# An antibody Fv against a polyketide cyclase family protein

The starting design is an antibody Fv that sits against β-strands of its target, an Actinomycetes protein of the polyketide cyclase / dehydrase and lipid transport family.

Starting design: VH: EVQLVQSGAEVKKPGSSVKVSCKASGGTLSNYIISWVRQAPGQGLEWMGGIVTDLGITNYAQKFQGRVTITADESTSTAYMELSSLRSEDTAVYYCARVGFGSRMIEIWGQGTLVTVSS VL: NFMLTQPHSVSESPGKTVTISCTRSSGSIGSNFVYWYQQRPGSAPTTVIYRNSNRSSGVPDRFSGSIDSSSNSASLTISGLKTEDEADYYCQSYDSSTYSIVFGGGTKLTVL

Target, possibly one domain of the protein: MSGSPPFVDEHRITVGAPRERVWAAARDYCERSLVKDRDSPLFRLLGTEPRTGFTIAAQAPGKWLELEGRHRFAQYRLHFELDDLGGGSTGLAALTYADFPGLSGRVYRLLVVGSGGHRVAVRGMLRSISRSSRVD

Predicted structure:
């Protein structure tokens, strides 16, 4: 695969914790919740590769973490980005890039992104990371 | 479609203060930075400062430290910039801008507010 | 506390190529993303290049951005110049040590 898939959207949250703690929480969340092998009927139906939906593609510790995956309707990348805002606080963003090939991909995009389901899922991820970073 | 709509033009006397408003229409200020940038006639863009809207954290350019106050009211989706002790060299168009975390890209510009300081 | 230096003006004929430089005074140009804004008289600026080299939606592909580590600079290149490209162009980056947005001084592009 050459080049990145097209930009889809970006979601942001402010976190009242230092960047180092938010990084640790984000990495733990991704490893525990997005990368670990899990048996899911939905993922099998979609034909996700990897089976869990994501693998870690690249990272710059303390700054960003990038995951990728694909299934029969989309090839996608999820990029978490951390920003020191001062005052012991961090800006956390999740950027989504995805290619939705063909008519079936466009229909899938409408059903998942157009419906708001993607937004809910990503914002849920951000809130989980935020909560975890503020607690030991 | 999100737009930043600023308050109207103002004419001020030296020594006074001006407060310019910036309202988000069709969107939110939450989880963004609102920055203020000014441009004197025939001059370049000059960053004045910004606010992390959710946390109230402000950062000001050293040139304006002590004269500028930036605030935000999330309930009305409105940010404000107040510049005190005005001088004739403060005559400029003042822009508000919504800035993303990490990237620090200016994503949306307001239409600009002309502030004229004359005796 | 770095500065971004741009030429004050550049000019070139329609159909030709122009490059506008943006040189960072201290620290690496690669430390933070560079953005390019176009401003026509009487209007607010608009983004043409984000994150060093990506075109904003609706920007023609004759606009391109690049980074050069050896000269510690960013460049905006406009090929196939059109009269509608006449505008002021600003580069922008971020100084993380002071939490400050930094603009270049601006470049007036004239298409003769």
């Amino acid at each position: 695969m050459s080049g990145s898939p097209p930009f889809v959207d970006e979601h942001r949250i402010t976190v009242g914790a230092p960047r180092e703690r938010v990084w640790a929480a984000a990495r733990d969340y991704c490893e525990r919740s997005l990368v670990k092998d899990r048996d899911s009927p939905l993922f099998r139906l979609l034909g996700t590769e990897p089976r869990t939906g994501f693998t870690i593609a690249a990272q710059a510790p303390g700054k960003w973490l990038e995951l990728e995956g694909r299934h029969r309707f989309a090839q996608y990348r999820l990029h978490f980005e951390l920003d020191d805002l001062g005052g012991g606080s961090t800006g956390l963003a999740a950027l989504t890039y995805a290619d939705f090939p063909g008519l079936s991909g466009r229909v899938y995009r409408l059903l998942v992104v157009g419906s708001g389901g993607h937004r809910v899922a990503v914002r849920g991820m951000l809130r989980s990371i935020s909560r975890s970073s503020r607690v030991d | 479609e999100v737009q930043l709509v600023q308050s109207g033009a103002e004419v001020k006397k030296p020594g006074s203060s001006v407060k310019v408003s910036c309202k988000a229409s069709g969107g939110t200020l939450s989880n963004y930075i609102i920055s203020w940038v000014r441009q004197a006639p025939g001059q370049g863009l000059e960053w004045m400062g910004g606010i992390v809207t959710d946390l109230g954290i402000t950062n000001y350019a050293q040139k304006f430290q002590g004269r500028v106050t930036i605030t935000a009211d999330e309930s009305t989706s409105t940010a404000y910039m107040e510049l005190s002790s005005l001088r004739s060299e403060d005559t400029a168009v003042y822009y508000c801008a919504r800035v993303g975390f990490g990237s620090r890209m200016i994503e949306i510009w307001g239409q600009g507010t002309l502030v004229t300081v004359s005796s | 506390n770095f500065m971004l230096t741009q030429p004050h003006s550049v000019s070139e004929s329609p159909g030709k190529t122009v490059t506008i430089s943006c040189t960072r005074s201290s620290g690496s140009i690669g430390s933070n993303f560079v953005y390019w804004y176009q401003q026509r008289p009487g209007s607010a600026p608009t983004t043409v290049i984000y994150r060093n080299s990506n075109r904003s939606s609706g920007v023609p592909d004759r606009f391109s951005g690049s980074i050069d580590s050896s000269s510690n600079s960013a460049s905006l290149t406009i090929s196939g110049l059109k009269t509608e490209d006449e505008a002021d162009y600003y580069c922008q980056s971020y100084d993380s040590s002071t939490y400050s947005i930094v603009f270049g001084g601006g470049t007036k592009l004239t298409v003769l």

All structures and binding effects here are a prediction model's reasonable guesses, not measurements. Numbering runs sequentially along each chain. Antibody residues are marked heavy or light, and the parent is the best design so far.

In CDR-H3, heavy F101 lies across target R12, T14, L85 and G91, while heavy R104 pairs with target D83. Heavy V52, D54 and L55 gather around target T14 and L85, and light Y99 rests on target D84 through G86.

## CDR-H3 and the charged strands

Round 1. What does heavy R104→K do in CDR-H3?

Prediction: The modelled interface deteriorates sharply. Arginine forms a salt bridge with target D83 and hydrogen-bonds to the backbone of target D84, whereas the lysine variant cannot be placed reliably. Positive charge alone appears insufficient.

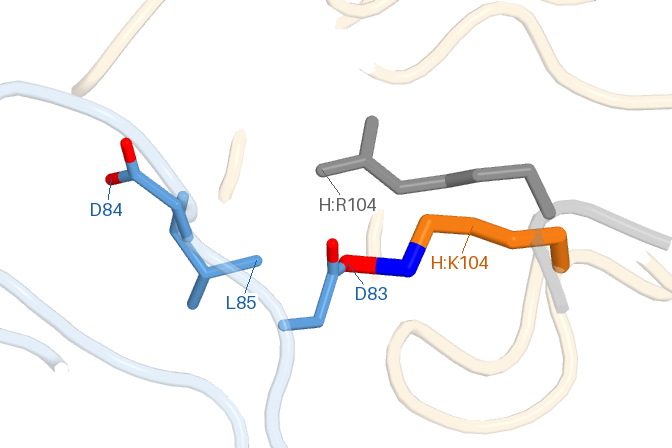
Heavy R104→K near target D83, D84 and L85, with the old side chain gray, the new one orange and target residues blue. Only one of the repeated predictions is pictured each time, with dashes for its possible hydrogen bonds; the text goes by what most predictions agree on, which may be fewer bonds.

Round 2. How does heavy R104→N fare?

Prediction: This is a large predicted loss, again without a dependable binding geometry. Asparagine can donate hydrogen bonds but is short and neutral. Together, the two substitutions suggest that the site needs arginine's combination of reach, charge and a broad hydrogen-bonding tip.

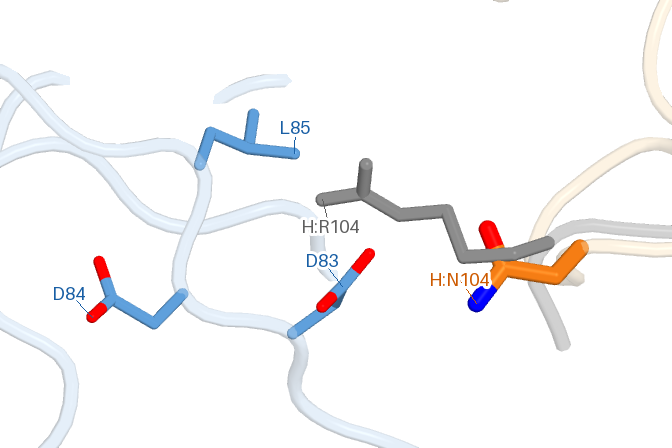
Heavy R104→N, laid onto the parent's pose, near target D83, D84 and L85.

Round 3. What follows from heavy G100→K, earlier in the loop?

Prediction: The mutation is computed to be favorable and joins the parent. Glycine only grazes target R12; lysine makes a salt bridge with target E10, which probably outweighs the nearby positive charge of R12. Meanwhile, heavy E107 loses both its repulsive approach to target E10 and its salt bridge with R12, and heavy I57 meets target G86.

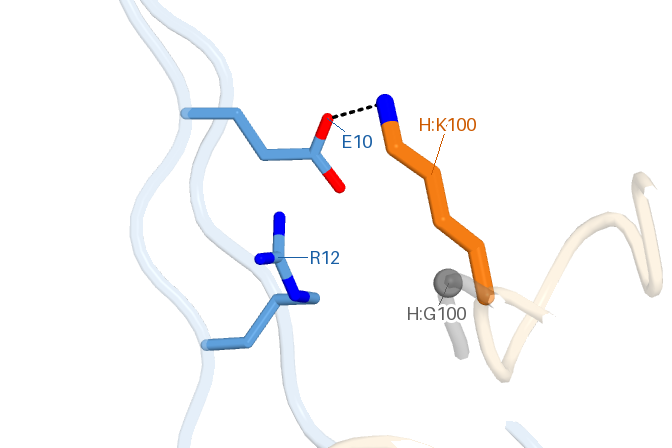
Heavy G100→K beside target E10 and R12.

Round 4. What is the effect of heavy S103→P, also in CDR-H3?

Prediction: The modelled interface improves, and proline is carried forward. Direct contacts explain little, since serine brushes target E81 and proline brushes target R12. Proline restricts the backbone and may steady the loop. Elsewhere, heavy N31, V52 and L55 gain packing against target I13, T14 and G16, respectively, while heavy Y32 releases target R12 and heavy D54 loses its packing against target T14.

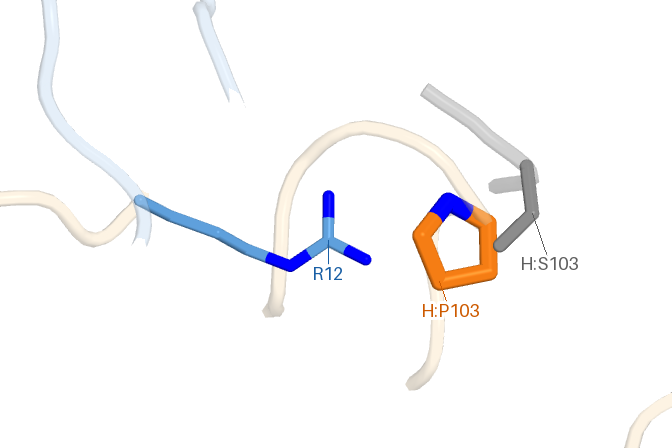
Heavy S103→P beside target R12.

## The heavy loops around target R12, T14 and L85

Round 5. What happens with heavy I33→R + F101→Y, in CDR-H1 and CDR-H3?

Prediction: The variant is expected to be a much weaker binder. In the parent, heavy I33 skims target L85, while heavy F101 nestles among target R12, I13, T14, L85 and G91, its backbone hydrogen-bonding to R12. The variant has no trustworthy placement. A charge beside leucine or a hydroxyl in a snug site could be costly, but their effects cannot be separated.

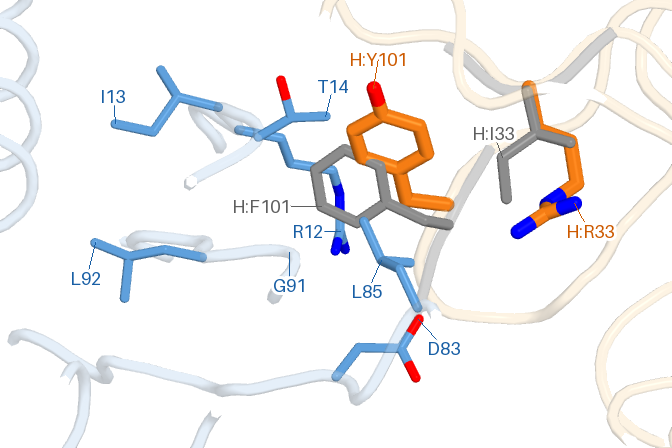
Heavy I33→R + F101→Y, laid onto the parent's pose, near target R12, T14, L85 and G91.

Round 6. How does heavy N31→I + K100→S, in the same loops, compare?

Prediction: The pair is computed to be strongly unfavorable. Heavy N31 contacts target I13 and hydrogen-bonds to T14; isoleucine, lacking a polar group, makes only glancing contact. Serine at heavy 100 gives up the salt bridge to target E10 and has no lasting partner. Either mutation could contribute.

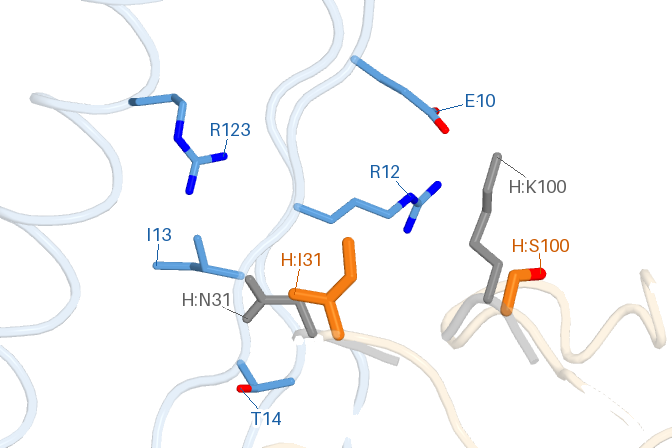
Heavy N31→I + K100→S near target E10, R12, I13 and T14.

Round 7. What does heavy I57→K do in CDR-H2?

Prediction: It is expected to reduce affinity. Isoleucine rests against G87 in a target loop, which lysine hardly reaches. Glycine offers no charged partner, so a compact nonpolar side chain plausibly suits this spot better.

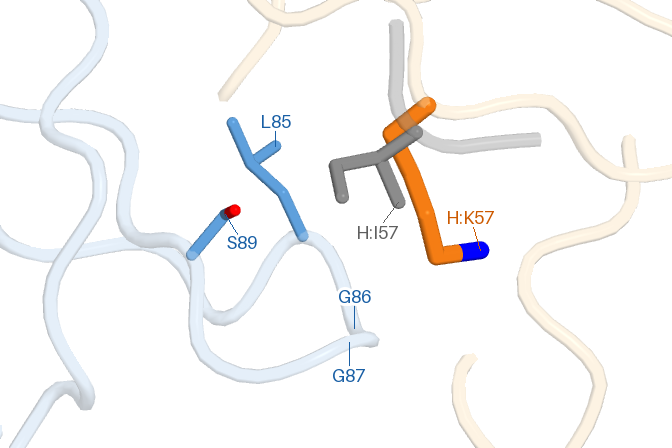
Heavy I57→K near target L85, G86, G87 and S89.

Round 8. What comes of heavy K100→N in CDR-H3?

Prediction: A large predicted loss follows. Asparagine hydrogen-bonds to target E10 and R12 and still lies against R12, but the salt bridge disappears, as does the contact between heavy L55 and target G16. Neutral hydrogen bonds apparently cannot replace the charge pair.

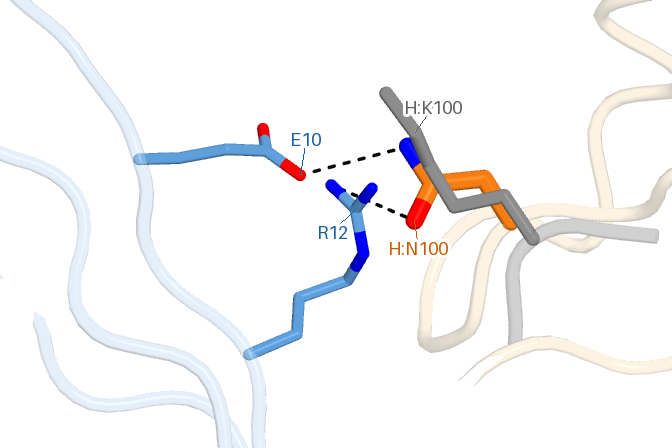
Heavy K100→N beside target E10 and R12.

Round 9. And heavy K100→A?

Prediction: The modelled interface deteriorates greatly. Alanine keeps no stable hold on the target. Heavy V52 and L55 also lose contact with target T14 and G16, respectively, although heavy I57 gains target G86. The variants at heavy 100 all fit the idea that a long, positive side chain is needed to pair with target E10.

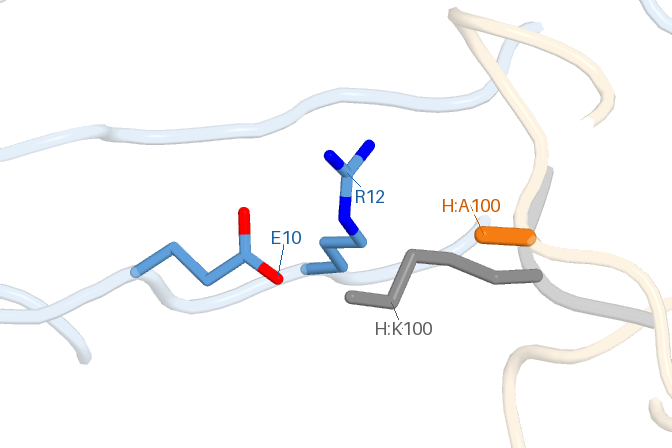
Heavy K100→A beside target E10 and R12.

Round 10. How does CDR-H2 respond to heavy V52→S + L55→H?

Prediction: This pair is expected to reduce affinity substantially. In the parent, valine covers target T14 and L85, and leucine covers target T14 and G16. The variant finds no convincing docked arrangement. Making this nonpolar patch more polar may be the cause, though neither mutation is tested alone.

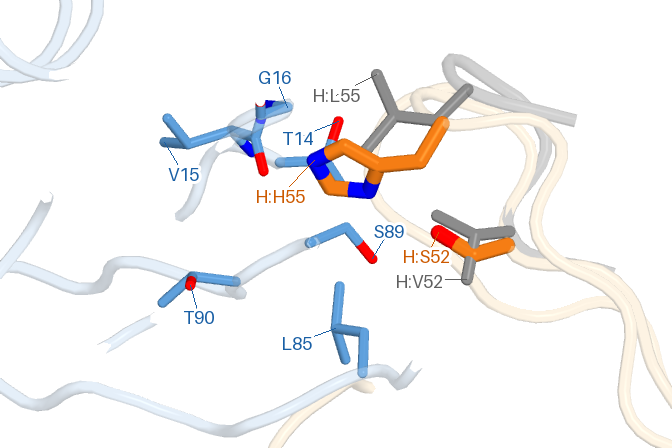
Heavy V52→S + L55→H, laid onto the parent's pose, near target T14, G16 and L85.

Round 11. What about heavy S30→Y + K100→A, spanning CDR-H1 and CDR-H3?

Prediction: The combination is computed to be highly unfavorable. Neither serine nor tyrosine at heavy 30 engages the target consistently, and alanine forfeits the salt bridge to target E10. Heavy K100→A alone gives a large predicted loss, so it probably suffices to explain this one.

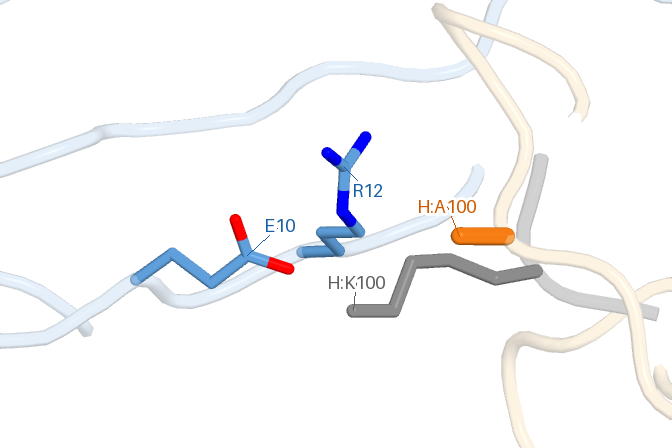
Heavy K100→A shown with target E10 and R12.

Round 12. What is the effect of heavy I33→F in CDR-H1?

Prediction: A much weaker binder is expected. Isoleucine makes only slight contact with target L85, yet the phenylalanine variant cannot be positioned with confidence. Both replacements tried here are larger than isoleucine, which hints at limited room between the loops, but the contacts do not establish this.

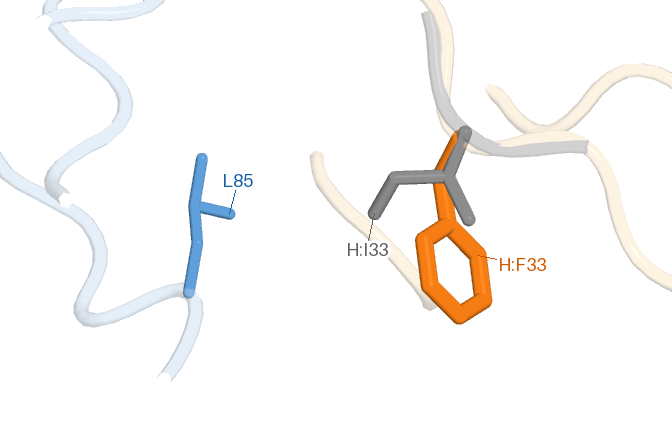
Heavy I33→F, laid onto the parent's pose, beside target L85.

## The surfaces near target E81 and T14

Round 13. How does heavy L55→F + G102→F fare, in CDR-H2 and CDR-H3?

Prediction: The pair is computed to be about neutral, and the parent is retained. Heavy F55 keeps leucine's contacts with target T14 and G16 and adds V15 and S89. Heavy F102 preserves the backbone hydrogen bond to target D83 and spreads onto E81 and L95. The extra contact brings no clear predicted gain, and opposing effects of the two mutations remain possible.

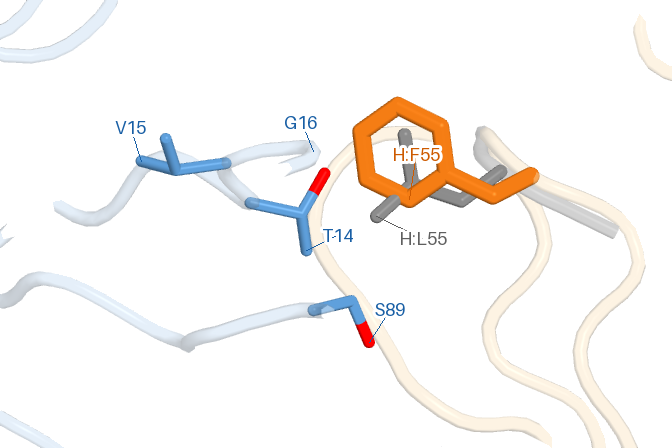
Heavy L55→F near target T14, V15, G16 and S89.

Round 14. What does heavy N31→S + G102→A do, in CDR-H1 and CDR-H3?

Prediction: The pair is expected to enhance affinity and is kept. Alanine's methyl group settles against target E81 and A93, with the backbone bond to D83 intact. Serine loses asparagine's hydrogen bonds to target T14 and only brushes R12 and I13. Heavy D54, P103 and R104 gain packing against target T14, E81 and D83, respectively, while heavy L55 leaves target G16. Closer seating of CDR-H3 is a plausible explanation, but neither mutation can be credited alone.

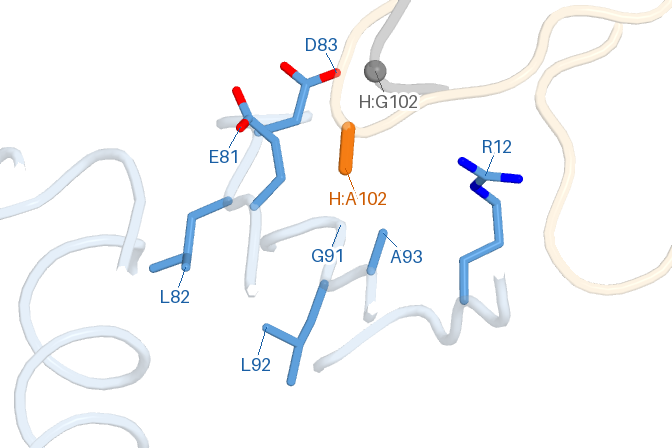
Heavy G102→A near target E81, D83 and A93.

## The whole interface

The best design carries heavy N31→S + G100→K + G102→A + S103→P. Its interface is modelled with confidence, and it is expected to be a much stronger binder than the start.

Final design: VH: EVQLVQSGAEVKKPGSSVKVSCKASGGTLSSYIISWVRQAPGQGLEWMGGIVTDLGITNYAQKFQGRVTITADESTSTAYMELSSLRSEDTAVYYCARVKFAPRMIEIWGQGTLVTVSS VL: NFMLTQPHSVSESPGKTVTISCTRSSGSIGSNFVYWYQQRPGSAPTTVIYRNSNRSSGVPDRFSGSIDSSSNSASLTISGLKTEDEADYYCQSYDSSTYSIVFGGGTKLTVL

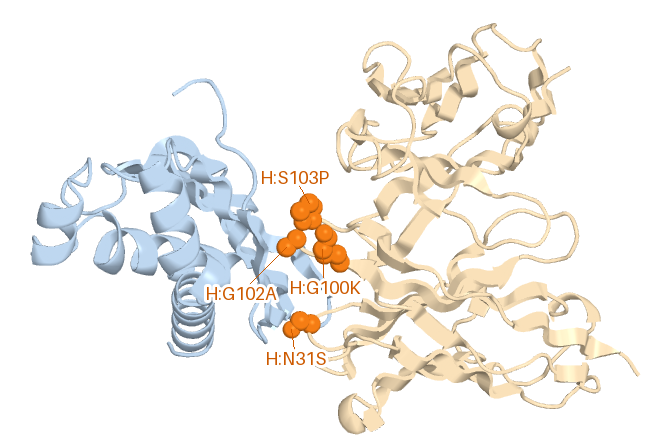
The final complex, with the target pale blue, the binder pale orange and side chains that differ from the start as orange spheres.

The predictions favor a CDR-H3 with long, positive side chains facing the target's acids: lysine at heavy 100 for target E10 and arginine at heavy 104 for target D83. Between them, heavy F101 lies across the strands, followed by alanine and proline in the best design. Nonpolar heavy V52, L55 and I57 cover target L85, T14 and G87. Heavy D54, heavy N59 and light Y99, never varied, supply hydrogen bonds to target T14, the L85 backbone and D84.

The predictions argue against short neutral residues at heavy 100, lysine or asparagine at heavy 104, lysine at heavy 57, extra bulk at heavy 33, and polar replacements at heavy 52 and 55 together. Aromatic rings at heavy 55 and 102 are tolerated as a pair, but offer no computed advantage.